Student: The target is a phage tail assembly protein from Streptosporangiaceae.

Target sequence: MAKIHIGDDSVEFDLNHLPLHEGIALQKATGWRIKQLVEALQDGDMLAIAGLAWLALKRMGKDVTFADIESGVYPIDLASISVDVEEEPDPSLNGEAKTSPANA

Starting binder sequence: SSKEEEFERVAEKFVRKMGGKRINFIDALRAVRYLLRRFGDDDDDEDYDESVRSFNKTLERFLRRRRKYLRRREREEEQ

Predicted complex (target, then binder):
């Protein structure tokens, strides 16, 4: 599951499993359905990025509206938005097991 | 498969250009766009769920490749 970071805060996101109320809020705020948002994200569209950031902030418990983001009342530094993926459990830490070197 | 190996190779090229422990979201989106266009399933159906699934899948694969690269680089720096 991917994580989005805004400054020091982070939250998981998965646009495949968006709660309905978030999808509705996003559509009302941006005018885009999730597919359109995903396409706009791929193009680097600032409105799409703001929409995703807004959902992330709401999940983090921030009391912010989309208009606050658009207007700059709640400023977001674009460079402060980053992504990573959760670390999967590392079996080598668990037992130092070595895989067999004999593979095809 | 060889397609998976090619995906990993191309993804690593993007990762090397970006550096750092975390990837700027814009750079991640740019990489994902390229990877989707090159390795994504064809879009005959343009199914709403399939487009979103492909995006999330590609983003996660790219980020996992990046995490592997960073772990490898850290090990090499310790030598």
């Amino acid at each position: 599951m991917a994580k989005i970071h805004i400054g020091d805060d982070s939250v998981e996101f998965d646009l495949n499993h968006l709660p309905l109320h978030e999808g509705i809020a996003l559509q009302k705020a941006t005018g885009w359905r999730i597919k359109q948002l995903v396409e706009a994200l791929q193009d680097g569209d600032m409105l799409a990025i703001a929409g995703l950031a807004w959902l992330a902030l709401k999940r983090m418990g921030k009391d912010v509206t989309f208009a606050d983001i658009e207007s700059g009342v709640y400023p977001i530094d674009l460079a402060s938005i980053s992504v990573d993926v959760e670390e999967e459990p590392d079996p080598s830490l668990n037992g130092e097991a070595k895989t067999s070197p004999a593979n095809a | 498969s060889s397609k998976e190996e090619e995906f990993e190779r191309v993804a690593e090229k993007f990762v090397r250009k970006m550096g750092g422990k975390r990837i700027n979201f814009i750079d991640a989106l740019r990489a994902v766009r390229y990877l989707l266009r090159r390795f994504g399933d064809d879009d005959d159906d343009e199914d709403y769920d399939e487009s979103v699934r492909s995006f999330n899948k590609t983003l996660e694969r790219f980020l996992r490749r990046r995490r592997k690269y960073l772990r490898r680089r850290e090990r090499e720096e310790e030598q």

Tutor: All structures and effects here come from computational prediction, and none has been confirmed by experiment.

Student: What does L63M do to the binder?

Tutor: The modelled interaction gets weaker, so the starting design remains the reference. L63, in the binder's third helix, rests against target V83, D84 and V85. Methionine is also hydrophobic, but longer and more flexible, and may fit there less snugly. The variant has no reliable placement on the target, so its contacts are unknown.

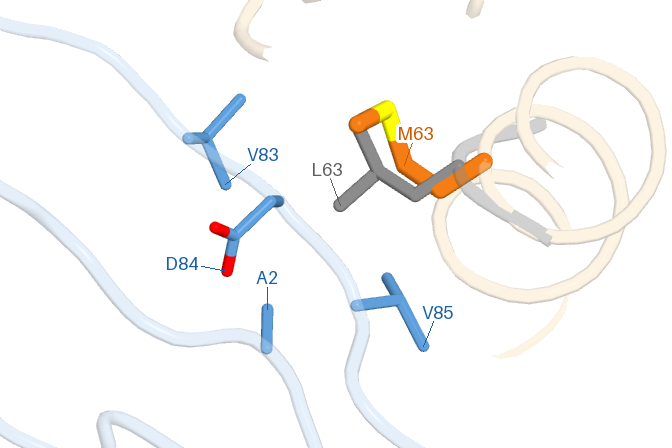
L63M beside target V83, D84 and V85, with the old side chain gray, the new one orange and target residues blue. Only one of the repeated predictions is pictured each time, with dashes for its possible hydrogen bonds; the text counts only contacts that most of the models share.

Student: What about F25Y/L36Q/F55I/L63F?

Tutor: It scores below the reference. Binder F25, in the second helix, sits among target L41, I49, L52, I81 and V83, a greasy site where tyrosine's hydroxyl might lack a partner. Binder L36 meets target Q42, and binder F55 covers target L15, V38 and Q42. With no dependable pose and position 63 also altered, no single change can take the blame.

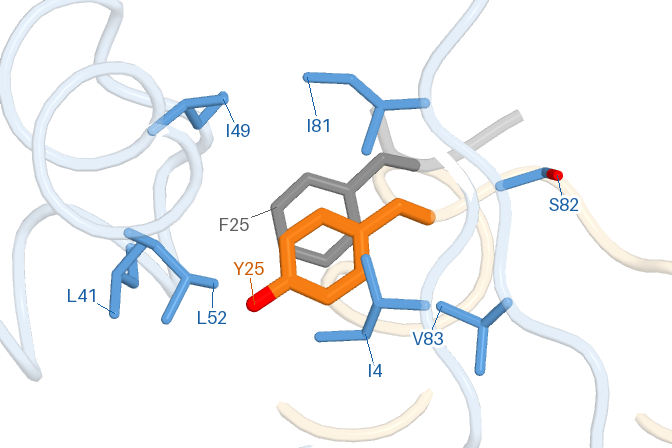
F25Y among target L41, I49, L52, I81 and V83.

Student: And R22Y/E46D/F55E/R67G?

Tutor: This is predicted to bind far worse, with no trustworthy pose. In the reference, binder loop residue R22 hydrogen-bonds to target H5, and binder R67 forms a salt bridge with target E87. Both arginines go, while F55E puts a charge where a ring covered hydrophobic side chains. Any of these could hurt. Binder E46 has no steady contact to lose.

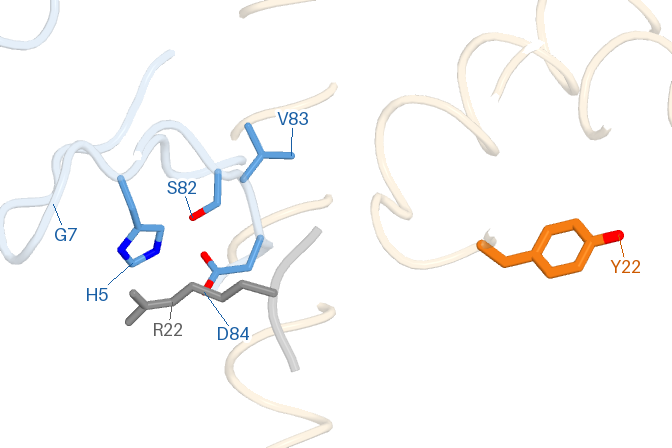
R22Y near target H5 and S82, overlaid on the reference pose.

Student: How does Y48W/R67Y fare?

Tutor: The calculation disfavors it and leaves its placement uncertain. Binder Y48 has no lasting contact, whereas R67 both pairs with target E87 and hydrogen-bonds to the backbone of target V85. Tyrosine cannot supply that positive charge, a plausible cost, though the bulky tryptophan may also matter.

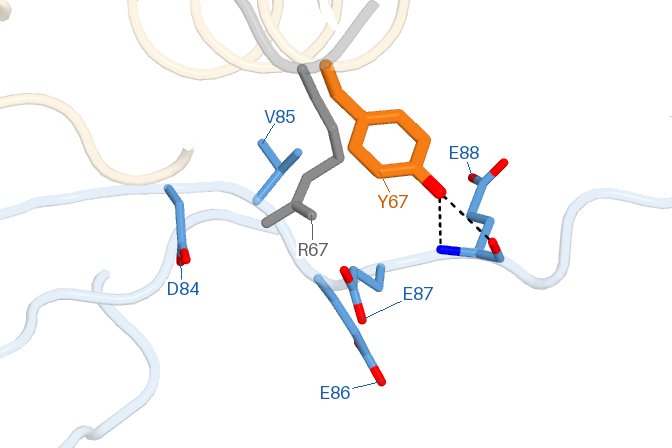
R67Y alongside target V85, E86 and E87.

Student: What happens with R33N/N56V?

Tutor: The modelled interaction weakens. Binder R33 lies against target Q42, and binder N56 hydrogen-bonds to target D14 while touching L15. Asparagine has less reach than arginine, and valine's side chain cannot hydrogen-bond. Either could explain it, but there is no reliable pose to check.

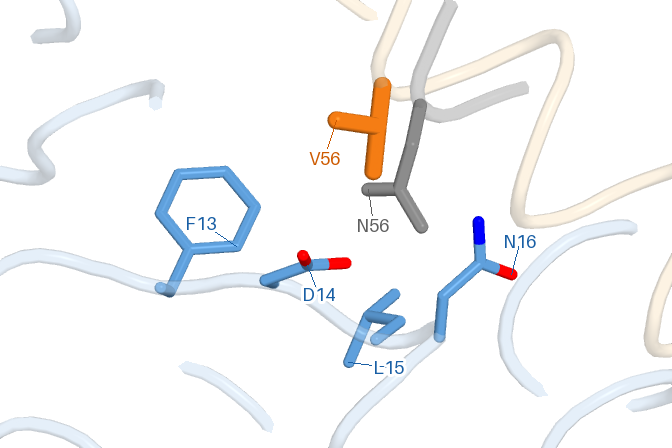
N56V near target D14 and L15, overlaid on the reference pose.

Student: And I23V/L29F/E46I/V52P?

Tutor: It scores below the reference, without a settled pose. Binder I23 pairs backbone to backbone with target V83, binder L29 touches target L41 and I49, and binder V52 nestles against target L15, I34 and V38. Proline at 52 could distort the third helix, and phenylalanine at 29 could crowd its site, but the effects cannot be separated.

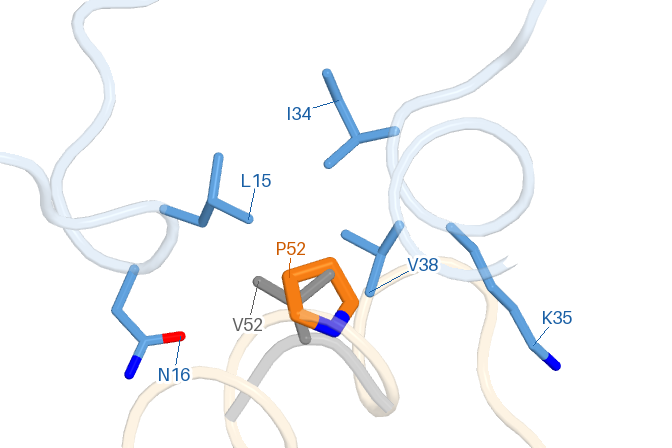
V52P facing target L15, I34 and V38.

Student: What does Y48D do?

Tutor: It is predicted to bind better and becomes the reference. Where tyrosine made no steady contact, aspartate forms a salt bridge with target R33 and lies against target K35. A negative charge beside these positive residues is the likely benefit, even though binder F25 loses touch with target I49.

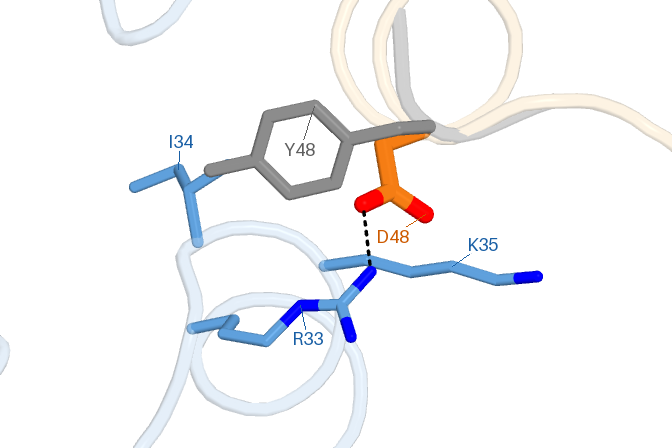
Y48D beside target R33, I34 and K35.

Student: How about D44R/L59A?

Tutor: The calculation strongly disfavors it, and no convincing pose emerges. Binder loop residue D44 only grazes target K35, and binder L59 only brushes target A2 and F13. Such light contacts hardly explain the drop. Arginine may be repelled by the lysine, or alanine may leave a gap.

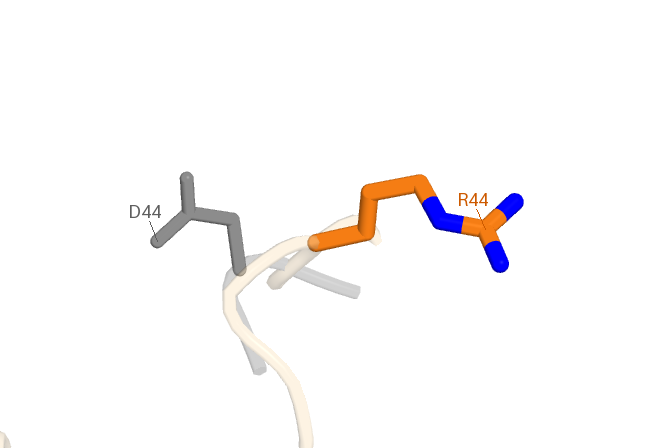
D44R, with no target residue close enough to be drawn.

Student: And L29Y/D48T/L63Q/R67T?

Tutor: It scores far below the reference and cannot be placed with confidence. The threonines remove the charges that pair with target R33 and E87. Tyrosine and glutamine bring polar groups to where binder leucines met target L41 and I49, and V83 and V85. Several losses may add up.

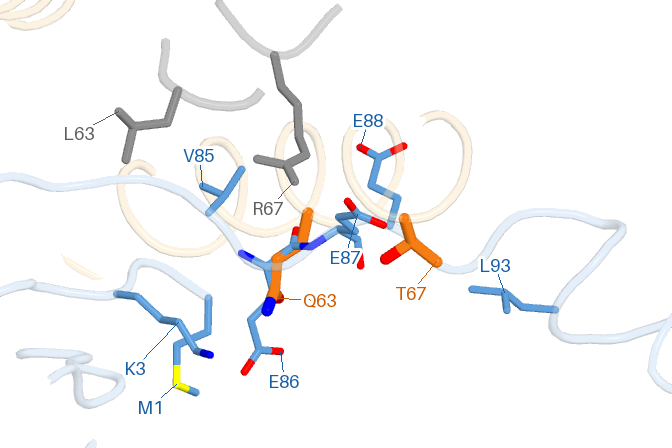
L63Q and R67T near target V85 and E87, overlaid on the reference pose.

Student: What comes of F25L/I26L?

Tutor: The modelled interaction gets stronger, and both changes join Y48D in the reference. Binder L25 gives up the ring's contacts with target L52 and V83, gains I49, and keeps both its packing and its backbone hydrogen bond with I81. Binder L26 retains target I49 and adds L78. Elsewhere, binder D48 gains a salt bridge to target K35, which binder V52 now touches too. The leucines may seat the second helix better, though neither earns the credit alone.

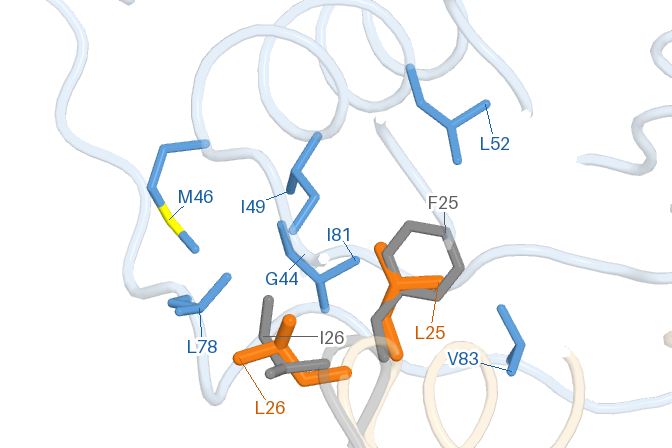
F25L and I26L among target I49, L52, L78, I81 and V83.

Student: What about S51V?

Tutor: It scores level with the reference and is not kept. Valine leans on target K35 just as serine does. That lysine loses its salt bridge with binder D48 and its contact with binder V52, at no evident net cost.

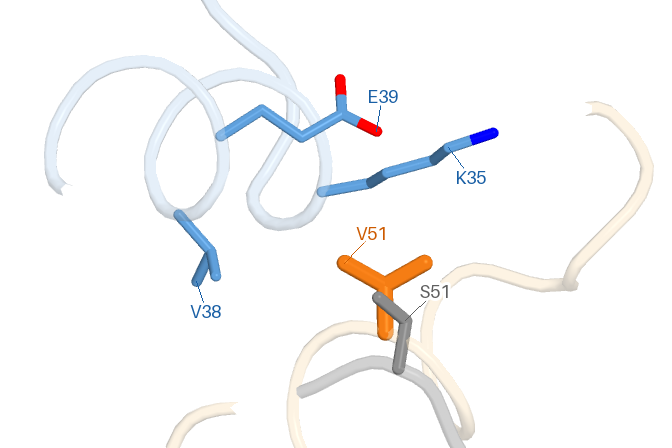
S51V near target K35, V38 and E39.

Student: And R22W?

Tutor: The variant is predicted to bind far worse, and here one change is responsible. Binder R22 hydrogen-bonds to target H5 and lies along H5 and S82, both in strands. Tryptophan is rigid, bulky and uncharged, and no reliable pose survives. I infer that this spot suits a long, flexible hydrogen-bond donor, which also fits the earlier variant containing R22Y.

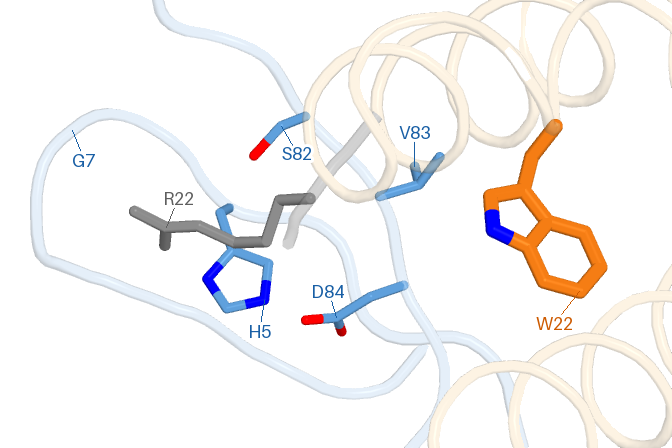
R22W near target H5, S82 and D84, overlaid on the reference pose.

Student: Does L36I matter?

Tutor: The modelled interaction is essentially unchanged, so the reference stays. Either side chain merely skims target Q42, which may be why the swap is tolerated. Binder V52 also slips away from target K35.

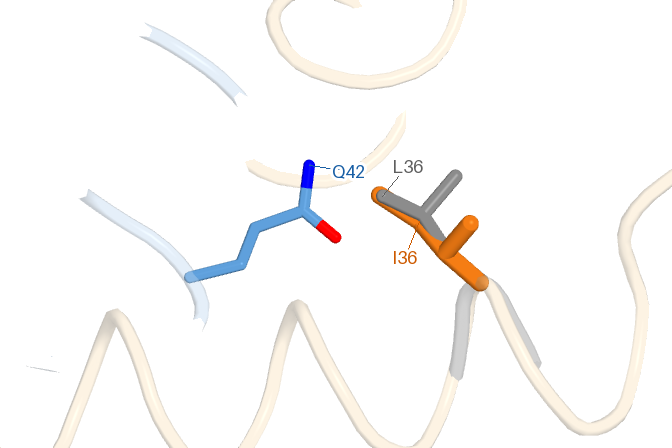
L36I next to target Q42.

Student: How does I23T/N24I do?

Tutor: It is heavily disfavored by the calculation, with no dependable pose. Binder I23 lies on target V83 and bonds to its backbone, while binder N24 lightly touches target L78, A79, I81 and S82. Asparagine often caps the start of a helix, so replacing it might unsettle the junction of loop and helix, but threonine could also be at fault.

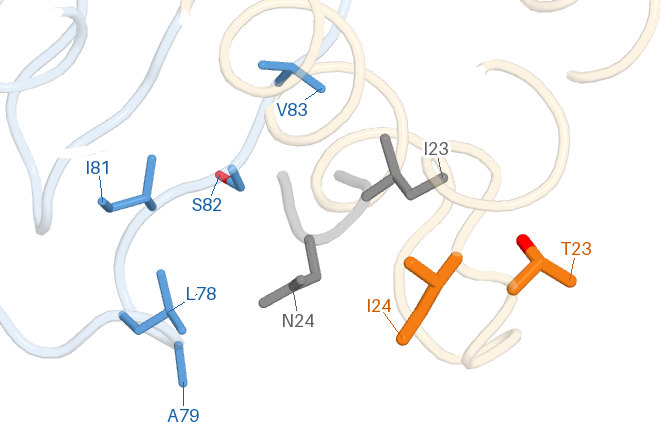
I23T and N24I along target I81, S82 and V83, overlaid on the reference pose.

Student: What does V52A do?

Tutor: It scores about the same and is not carried forward. Binder V52 touches target L15, N16, I34, K35 and V38, while alanine keeps only N16. The salt bridge from binder D48 to target K35 also goes. The contacts don't explain why this costs so little, but they show that a well-surrounded side chain can be dispensable in the prediction.

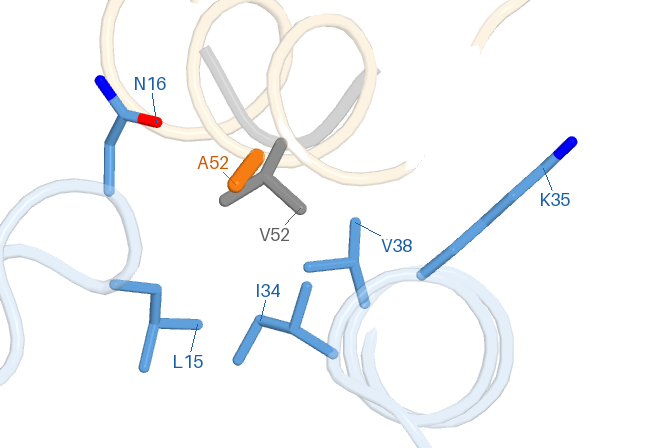
V52A facing target L15, N16, I34, K35 and V38.

Student: And I23P/D49E/E60V/K68R?

Tutor: The modelled interaction gets much stronger, and this variant becomes the reference. Binder P23 loses the side-chain contact with target V83 but keeps the backbone hydrogen bond, which proline can accept through its carbonyl. Its neighbor R22 gains a hydrogen bond to target S82, contact with V83 and a salt bridge with D84, while binder R64 leaves target V85.

Binder E49 only grazes target N16, binder V60 only grazes target A2 and V85, and binder R68 has no steady partner. Proline may stiffen the loop and position R22, but no variant isolates it.

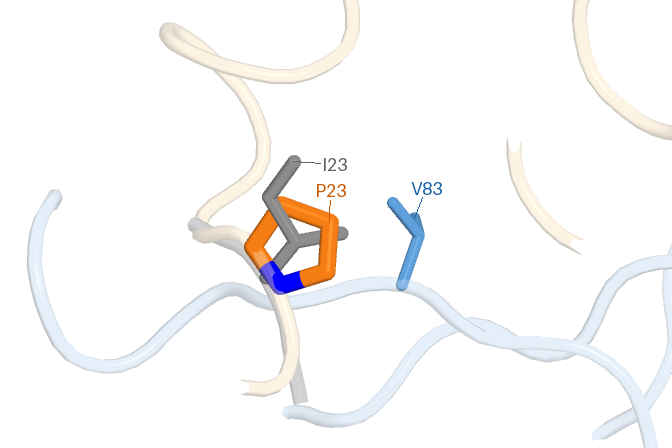
I23P against target V83.

Student: What about D45E/S51V?

Tutor: It scores far below the reference, and its placement is unclear. Binder S51 rests on target K35, and binder loop residue D45 has no steady contact. S51V was neutral earlier, which casts suspicion on D45E or the combination, although the reference has changed since. The contacts offer no explanation.

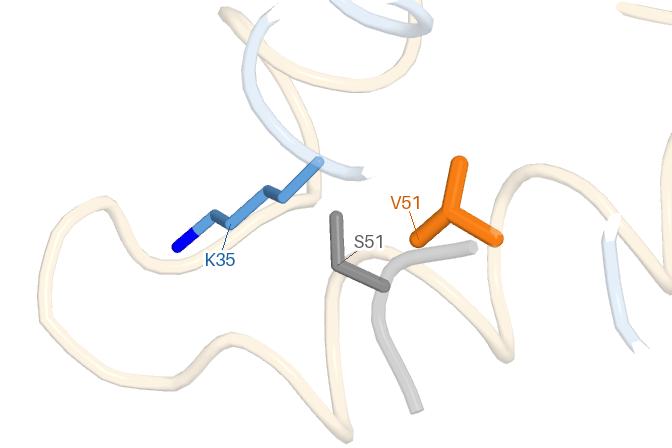
S51V near target K35, overlaid on the reference pose.

Student: How does V52A/R66Y compare?

Tutor: The calculation has no real preference, so the reference holds. Alanine again keeps only target N16, and tyrosine loses binder R66's faint touch on target D84. The salt bridges from binder R22 to target D84 and from binder D48 to target K35 disappear, while binder E46 gains a backbone hydrogen bond to that lysine. Neither bridge seems essential.

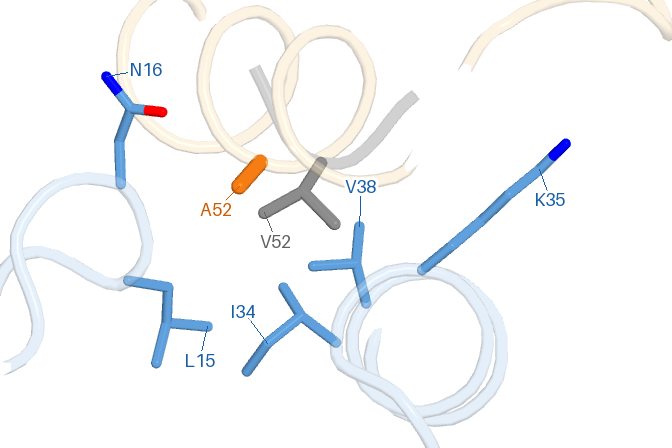
V52A near target L15, N16, I34, K35 and V38.

Student: And L36M/L59N?

Tutor: It is predicted to bind far worse, with no credible pose, and is dropped. Binder L36 scarcely reaches target Q42, whereas binder L59 rests on target F13. Polar asparagine is a poor partner for that ring. The variant containing L59A also fell sharply, which suggests the leucine matters, though it never changes alone.

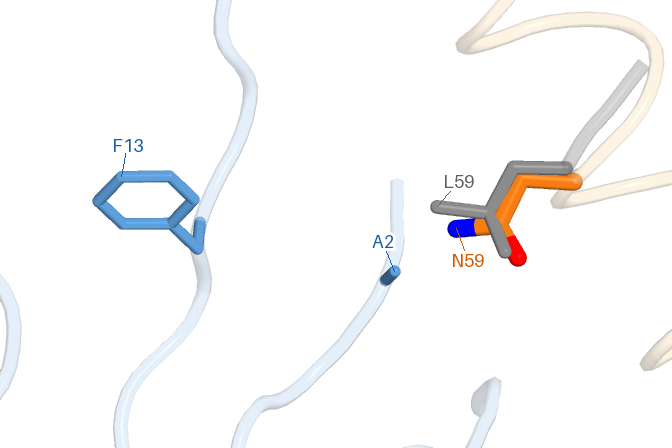
L59N near target A2 and F13.

Student: Which design comes out best overall?

Tutor: The one carrying I23P/F25L/I26L/Y48D/D49E/E60V/K68R. It scores far above the start, and its interface is predicted with confidence.

Final sequence: SSKEEEFERVAEKFVRKMGGKRPNLLDALRAVRYLLRRFGDDDDDEDDEESVRSFNKTLVRFLRRRRRYLRRREREEEQ

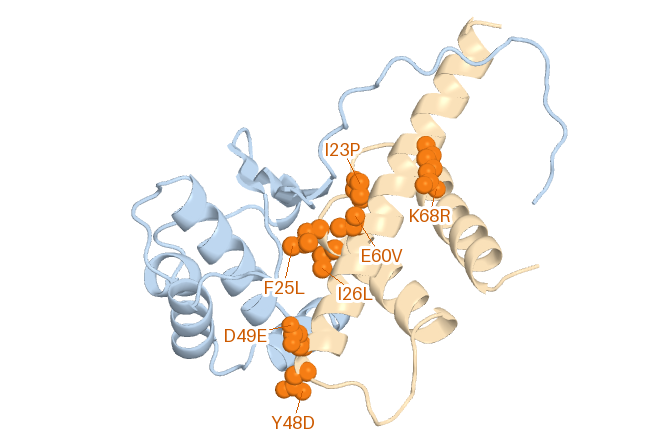
The final complex, with the target pale blue, the binder pale orange and side chains that differ from the start as orange spheres.

Student: So what does this target want from a binder?

Tutor: The predictions favor backbone hydrogen bonds from binder positions 23 and 25 to target V83 and I81, with arginine at 22 lying along H5, S82 and D84. They favor leucines at binder 25, 26 and 29 against the hydrophobic surface of target L41, I49, L52, L78 and I81. The best design also keeps binder F55 on target V38, L59 on target F13, and L63 on target V83 and V85.

Around that packing, they favor complementary polar groups: aspartate at binder 48 for target R33 and K35, asparagine at 56 for target D14, and arginines at 33, 67 and 71 for target D43, E87 and D90. Isoleucine at binder 36 and alanine at 52 are tolerated.

The clearest things to avoid are tryptophan at binder 22 and methionine at 63. Putting polar groups at the hydrophobic positions, replacing R67 and placing proline at 52 also look unfavorable, but that evidence comes only from combined changes.